Minibinder variants against a Variovorax DUF5329 domain-containing protein

The binder covered a surface of this Variovorax protein made up of a helix face, the neighbouring strands and a loop bearing a methionine and a threonine. All structures and outcomes here were computed, not measured.

Target sequence: MASFRFLRAALLTLLLGASAVLAQATPSDAEDKLIDTLIQRVSKMSAMVFLRNGNEYNAADAAKHMQAKYDYFKKELATAEDFIERCASRSEMTGQAYKVKLNNGAVRDANEFLNSELRALRQQGKKSSG

Starting binder, a 92-residue helical design: MSEEARRAQRELLEALRHFAEGGARNAPREDYRDFLRYLREKIEEMGGLPPEAAEIARELARAIREAIRRGEKISPETRELARQLYRLVSEI

Backbone model:
Amino acid sequence: MASFRFLRAALLTLLLGASAVLAQATPSDAEDKLIDTLIQRVSKMSAMVFLRNGNEYNAADAAKHMQAKYDYFKKELATAEDFIERCASRSEMTGQAYKVKLNNGAVRDANEFLNSELRALRQQGKKSSG
Amino acid sequence: MSEEARRAQRELLEALRHFAEGGARNAPREDYRDFLRYLREKIEEMGGLPPEAAEIARELARAIREAIRRGEKISPETRELARQLYRLVSEI
Repeated sequence: MASFRFLRAALLTLLLGASAVLAQATPSDAEDKLIDTLIQRVSKMSAMVFLRNGNEYNAADAAKHMQAKYDYFKKELATAEDFIERCASRSEMTGQAYKVKLNNGAVRDANEFLNSELRALRQQGKKSSG
Repeated sequence: MSEEARRAQRELLEALRHFAEGGARNAPREDYRDFLRYLREKIEEMGGLPPEAAEIARELARAIREAIRRGEKISPETRELARQLYRLVSEI
């Protein structure tokens, strides 16, 4: 009686653990839409310069690169925050952080900038739903 | 001797180390093209490389371009070329 119940509990725990790993394979429709919206916002930031491995890229090219990275890594992502971390924060090749140069000449980490934009988008969604 | 060339050398070494340690990691083709551009720029900022290092750099670039063309992962042999280049550049 007791050993049979322990065996069933252990089996269910293993199945739940495996399911949790597989459930993180692709963003939900809501998160996918947020990622698409974030990329579209970047594409419209024509006054900003994006810095990747010491080279300057305009907003349209930066957005295309972010989209290519998203398409490539999508199966490994669950959230828009995962997208920023995996696809828009640093070079896979050199390890160097991506940067953005603002209109005033200030240079910021792309990670910090994009997370700020995402927070604004999430806040807009809350107000719209209310 | 120039501070700019020494900075370029340090940046090149860090990029080569990071690439050599990439293992099974992969990336879209544009990222590999960016890497090749970065390597070229750092080598130019150093004023070029001695002949032996320059040959390994050409072999590394060729291997990366071939992987891009074939849609293949970066091979362990290509990672080893980056380690060889790292060692040669570190001696400059």

Every edit was made to the binder, and each variant was built from and compared with the baseline, the best design so far.

The first variant, glutamate 30 to glutamine with phenylalanine 35 to histidine, lost much predicted strength against the baseline. Glu30 had formed a salt bridge with target Arg52 and touched target His65, while Phe35 lay against target Met93 and Thr94. The variant could not be placed reliably, so the removed charge and the more polar ring both remained suspects.

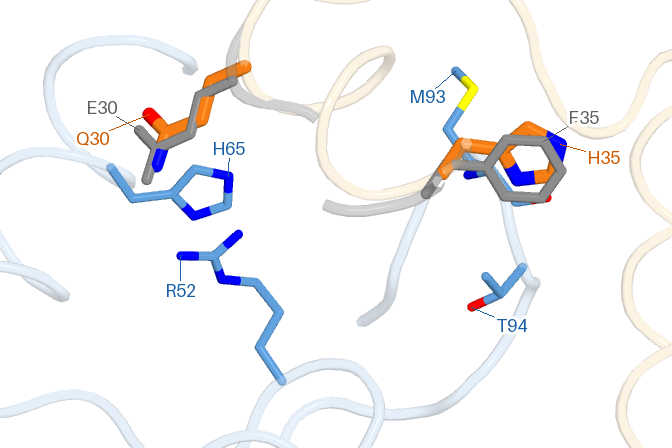
Glutamate 30 to glutamine and phenylalanine 35 to histidine near target Arg52, His65, Met93 and Thr94, with old side chains gray, new ones orange and target residues blue. The close-ups each come from a single predicted structure, whose polar contacts are dashed; the text counts only contacts that most of the models share.

Changing tyrosine 38 to phenylalanine left a stronger predicted binder, which became the baseline. The ring still rested on target Asn53 and Thr94 but gave up its contact and hydrogen bond with target Gln96, and binder Glu30 lost its salt bridge. These losses did not explain the gain, though the hydroxyl may have cost more to shield from water than its bond repaid.

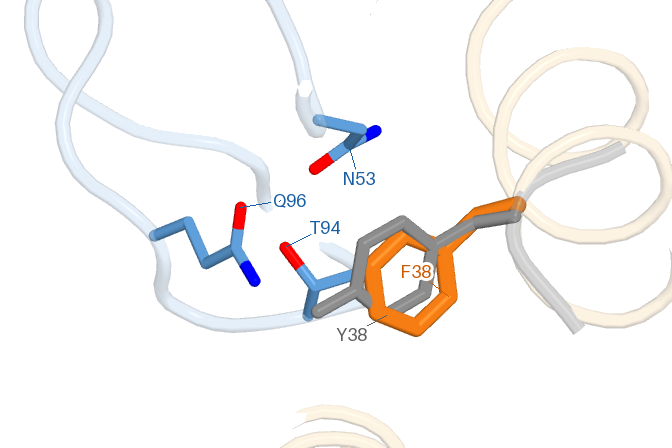
Tyrosine 38 to phenylalanine beside target Asn53, Thr94 and Gln96.

Alanine 24 to serine with arginine 70 to lysine neither helped nor hurt modelled binding. Neither position touched the target consistently, before or after. Binder Glu30 regained its salt bridge and Arg37 its hydrogen bond to target Tyr57, without evident benefit, and the baseline stood.

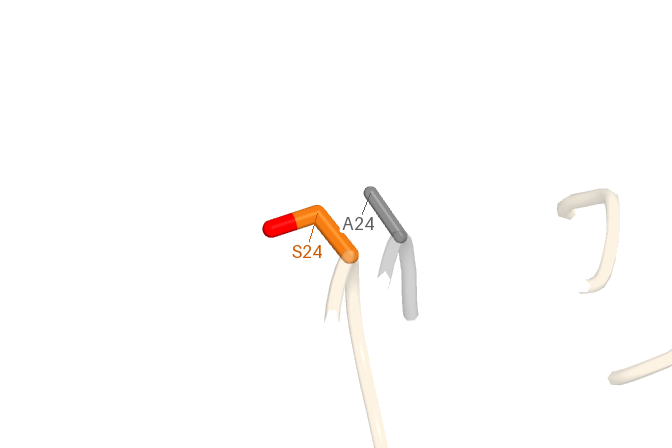
Alanine 24 to serine, with no target residue near enough to draw.

The variant with phenylalanine 35 to tyrosine and phenylalanine 38 to leucine lost predicted strength. Both positions kept their partners, but binder Ala15 came away from target Thr94. An added hydroxyl or a missing ring may have loosened the fit around that threonine.

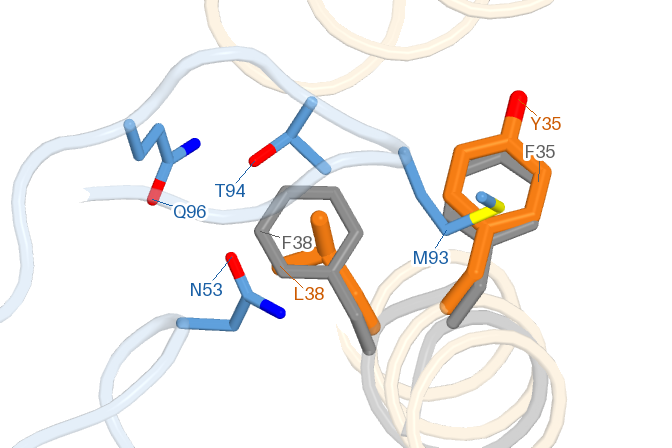
Phenylalanine 35 to tyrosine and phenylalanine 38 to leucine among target Asn53, Met93, Thr94 and Gln96.

Arginine 70 to lysine alone left a binder expected to be about as good, and was not kept. It preserved the charge at a third-helix position with no lasting target contact.

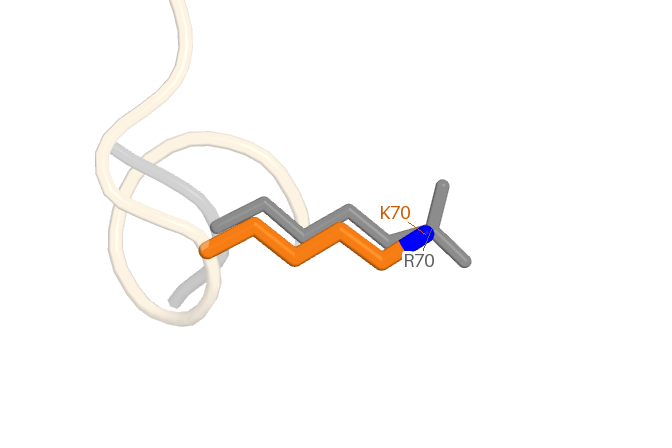
Arginine 70 to lysine, with no target residue within drawing range.

Glutamate 11 to aspartate made little difference to computed binding and was also set aside. Either acid only grazed target Gln96 from the first helix, so length probably mattered little.

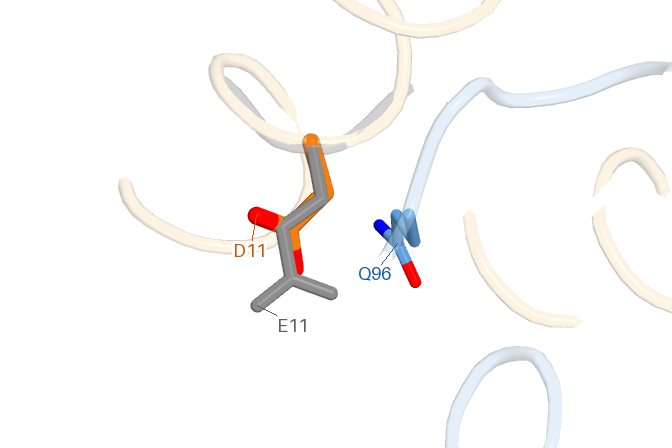
Glutamate 11 to aspartate near target Gln96.

With phenylalanine 38 to threonine and glutamate 41 to histidine, the modelled interaction weakened. His41 kept the glutamate's hydrogen bond to target Asn55 and also leaned against it. The small Thr38 reached target Asn53 but no longer Thr94, a plausible though unisolated cause.

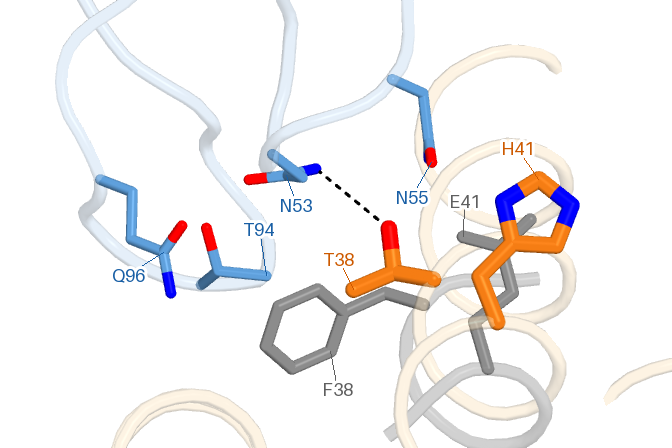
Phenylalanine 38 to threonine and glutamate 41 to histidine by target Asn53, Asn55 and Thr94.

Alanine 27 to arginine with leucine 88 to isoleucine left a far weaker predicted binder. Ala27, in a binder loop, had sat against target Glu92, while Leu88 lay outside the interface. No dependable binding arrangement emerged. Arginine might have been too bulky despite its complementary charge, or isoleucine might have disturbed the fourth helix.

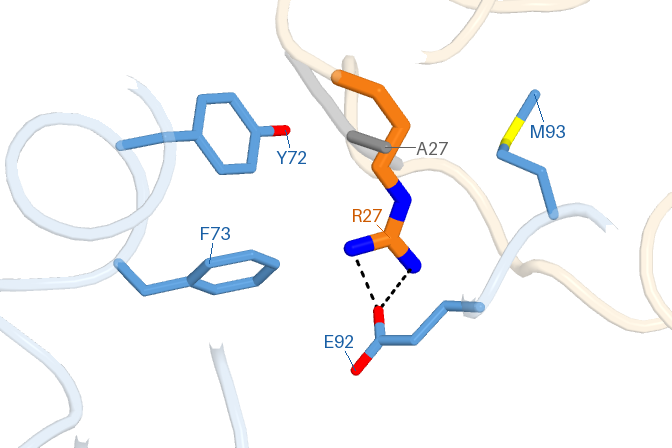
Alanine 27 to arginine near target Tyr72, Phe73, Glu92 and Met93.

Glutamate 30 to arginine severely hurt computed binding. Glu30 had only brushed target His65 and Ala68 in this baseline, and Arg30 pressed against His65. That contact did not explain the drop, but the charge reversal probably suited this region poorly, with target Arg52 and Lys69 nearby.

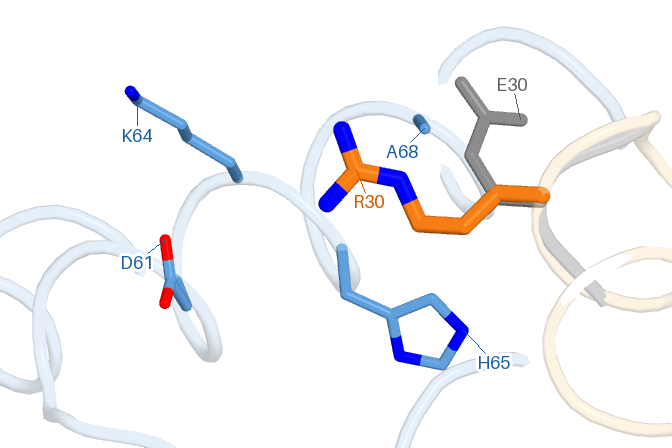
Glutamate 30 to arginine near target Asp61, Lys64, His65 and Ala68.

The arginine 37 to tryptophan variant lost a great deal of predicted strength. Arg37 had lain along target Asn55, which the tryptophan scarcely reached, and binder Glu41 lost its hydrogen bond to the same residue. A rigid ring seemed to fit this polar strand less well than a flexible chain.

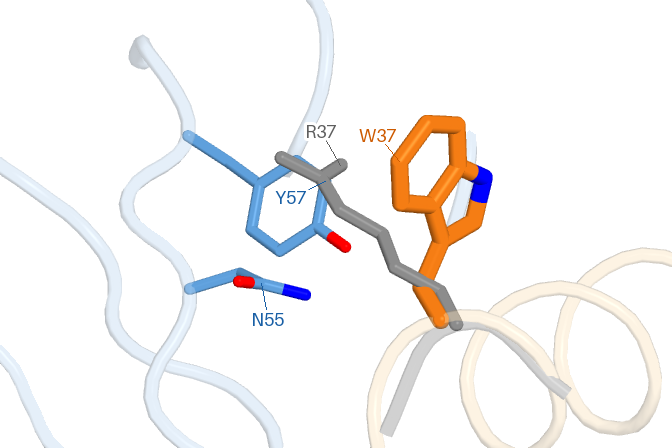
Arginine 37 to tryptophan beside target Asn55 and Tyr57.

Alanine 24 to serine with tyrosine 32 to lysine left a much stronger predicted binder, and both edits entered the baseline. Lys32 lay against target Met93 as the tyrosine had, and binder Ser24 and Ala27 now joined it there. Binder Glu30 also settled onto target His65 and Ala68. The slimmer lysine may have let the loop close around the methionine. Ser24 had done little earlier, but Lys32 was never tested alone, so the credit stayed with the pair.

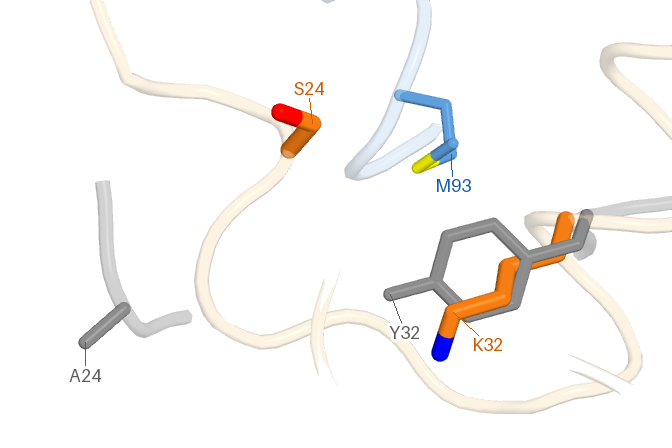
Alanine 24 to serine and tyrosine 32 to lysine around target Met93.

Lysine 32 to leucine with isoleucine 74 to leucine greatly hurt modelled binding. Leu32 still met target Met93, but Leu74 largely lost the isoleucine's contact with it. Binder Ser24 and Ala27 withdrew from Met93 too, and binder Asn26 lost its hydrogen bond to target Tyr72. Side-chain shape here appeared to matter more than hydrophobicity.

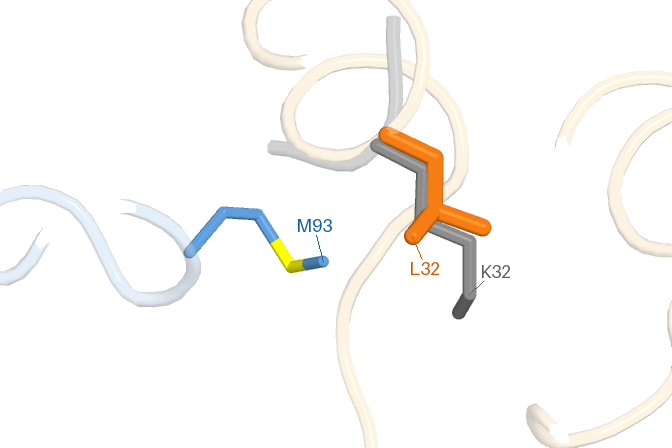
Lysine 32 to leucine beside target Met93.

The variant with proline 28 to leucine and glutamate 30 to isoleucine fell far below the baseline in predicted strength, with no trustworthy placement. Pro28 had nestled against target Lys69, Tyr72 and Phe73, and Glu30 against target His65 and Ala68. Losing the proline's rigidity, the acid's charge or both could have been responsible.

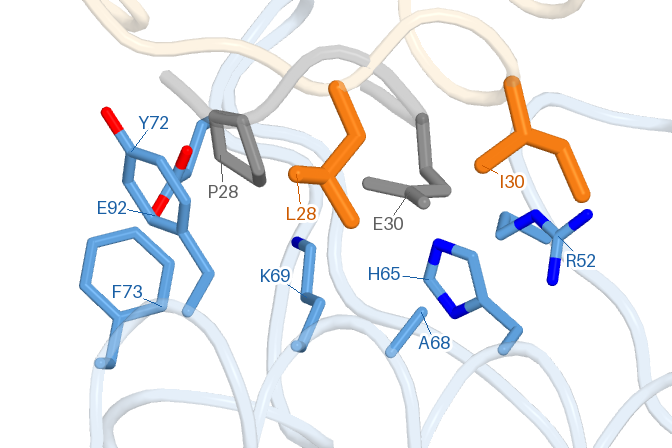
Proline 28 to leucine and glutamate 30 to isoleucine along target His65, Ala68, Lys69, Tyr72 and Phe73.

Phenylalanine 38 to tyrosine with glutamate 41 to histidine left a far weaker computed binder. Tyr38 recovered its hydrogen bond to target Gln96, but His41 lost the glutamate's bond to target Asn55, and binder Asp31 parted from target Glu92. This agreed with the earlier preference for phenylalanine, although histidine may have contributed.

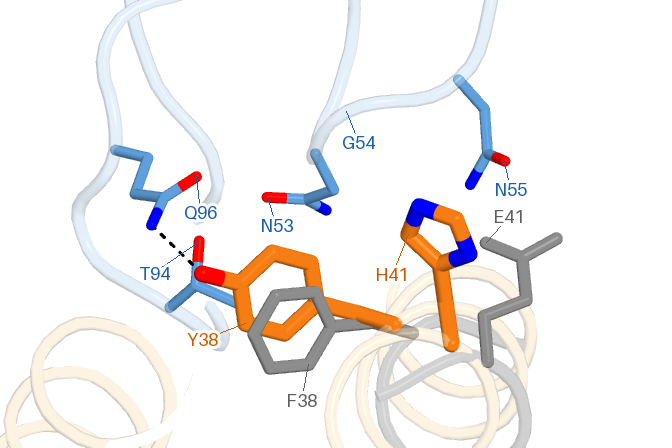
Phenylalanine 38 to tyrosine and glutamate 41 to histidine by target Asn53, Asn55, Thr94 and Gln96.

Histidine 18 to alanine sharply hurt predicted binding. His18 had hydrogen-bonded to the backbone of target Glu92 and covered target Met93, Thr94 and Gly95, whereas alanine reached only Thr94. Binder Ser24 also left Met93 and Phe38 left Thr94, suggesting that the histidine held this target loop in register.

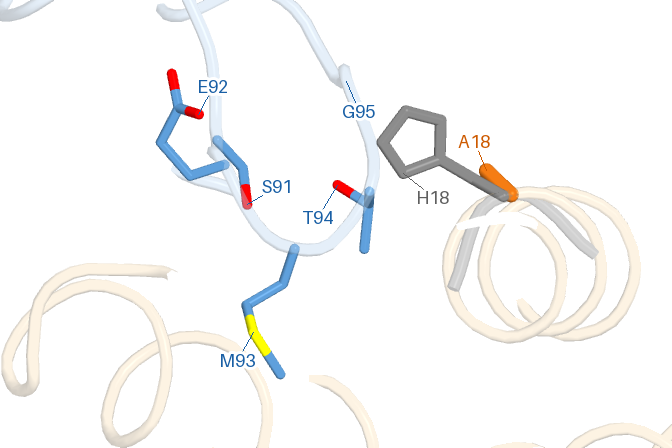
Histidine 18 to alanine against target Glu92, Met93, Thr94 and Gly95.

With proline 28 to isoleucine and glutamate 30 to valine, the expected interaction was far weaker. No convincing complex formed to replace the original contacts along the target helix. These branched, nonpolar residues supplied neither a backbone constraint nor a negative charge, and their effects could not be separated.

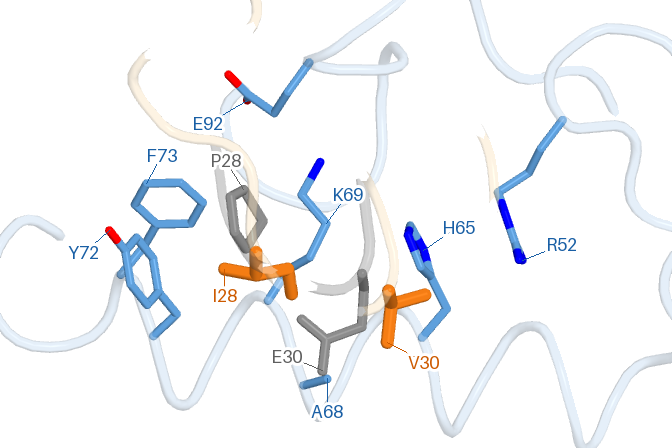
Proline 28 to isoleucine and glutamate 30 to valine along target His65, Ala68, Lys69, Tyr72 and Phe73.

Histidine 18 to aspartate with phenylalanine 38 to glutamate left a much weaker predicted binder. Asp18 traded the histidine's contacts for a hydrogen bond to target Gln96, and Glu38 kept target Asn53 but lost Thr94. Binder Ala15, Ser24 and Asn26 also lost their partners. Acids were probably poor substitutes for rings lying against a loop that already carried a glutamate.

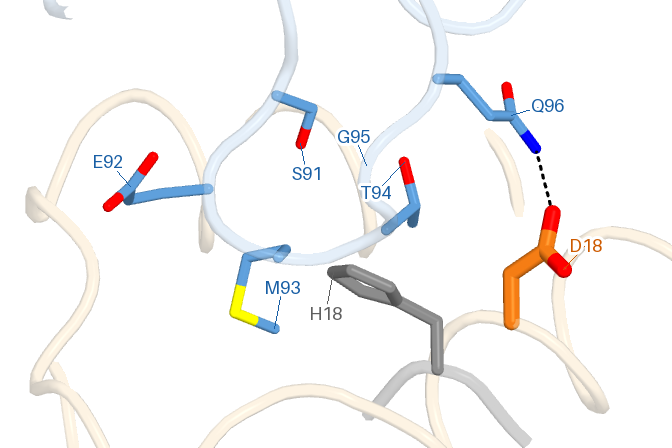
Histidine 18 to aspartate near target Glu92, Met93, Thr94, Gly95 and Gln96.

The best design carried tyrosine 38 to phenylalanine, alanine 24 to serine and tyrosine 32 to lysine. It had a confidently modelled interface and was predicted to bind far better than the start.

Final binder: MSEEARRAQRELLEALRHFAEGGSRNAPREDKRDFLRFLREKIEEMGGLPPEAAEIARELARAIREAIRRGEKISPETRELARQLYRLVSEI

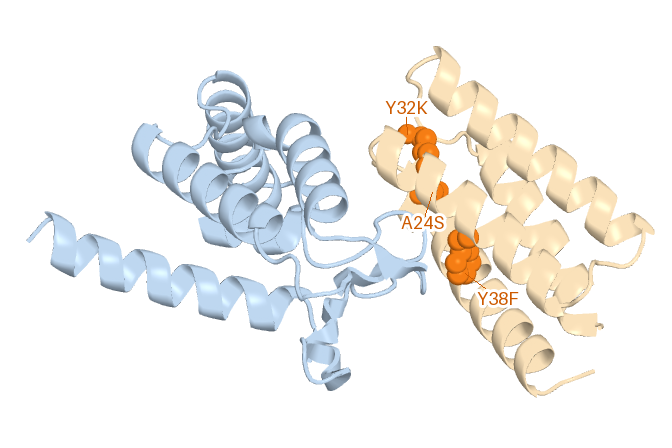
The final complex, with the target pale blue, the binder pale orange and side chains that differ from the start as orange spheres.

The predictions favored a binder that wrapped the target loop from Glu92 to Gly95. Binder His18 supplied a ring and a backbone hydrogen bond. Binder Phe19, Ser24, Ala27, Lys32, Phe35 and Ile74 enclosed target Met93, while Ala15, Phe35 and Phe38 covered target Thr94, with a hydroxyl-free ring preferred at binder position 38.

Along the target helix and strands, the favored design set Pro28 against target Tyr72 and Phe73 and kept Glu30 near target His65. Binder Asp31 and Asp34, never varied, formed salt bridges with target Lys69 and Arg52. Long polar side chains, binder Arg37 and Glu41, met target Asn55 and Tyr57.

The clearest edits to avoid were shrinking binder His18, reversing the charge of Glu30 and putting tryptophan in place of Arg37. Paired edits also argued, less directly, against enlarging binder Ala27 or replacing Pro28. Conservative changes at binder positions 11 and 70 made little predicted difference.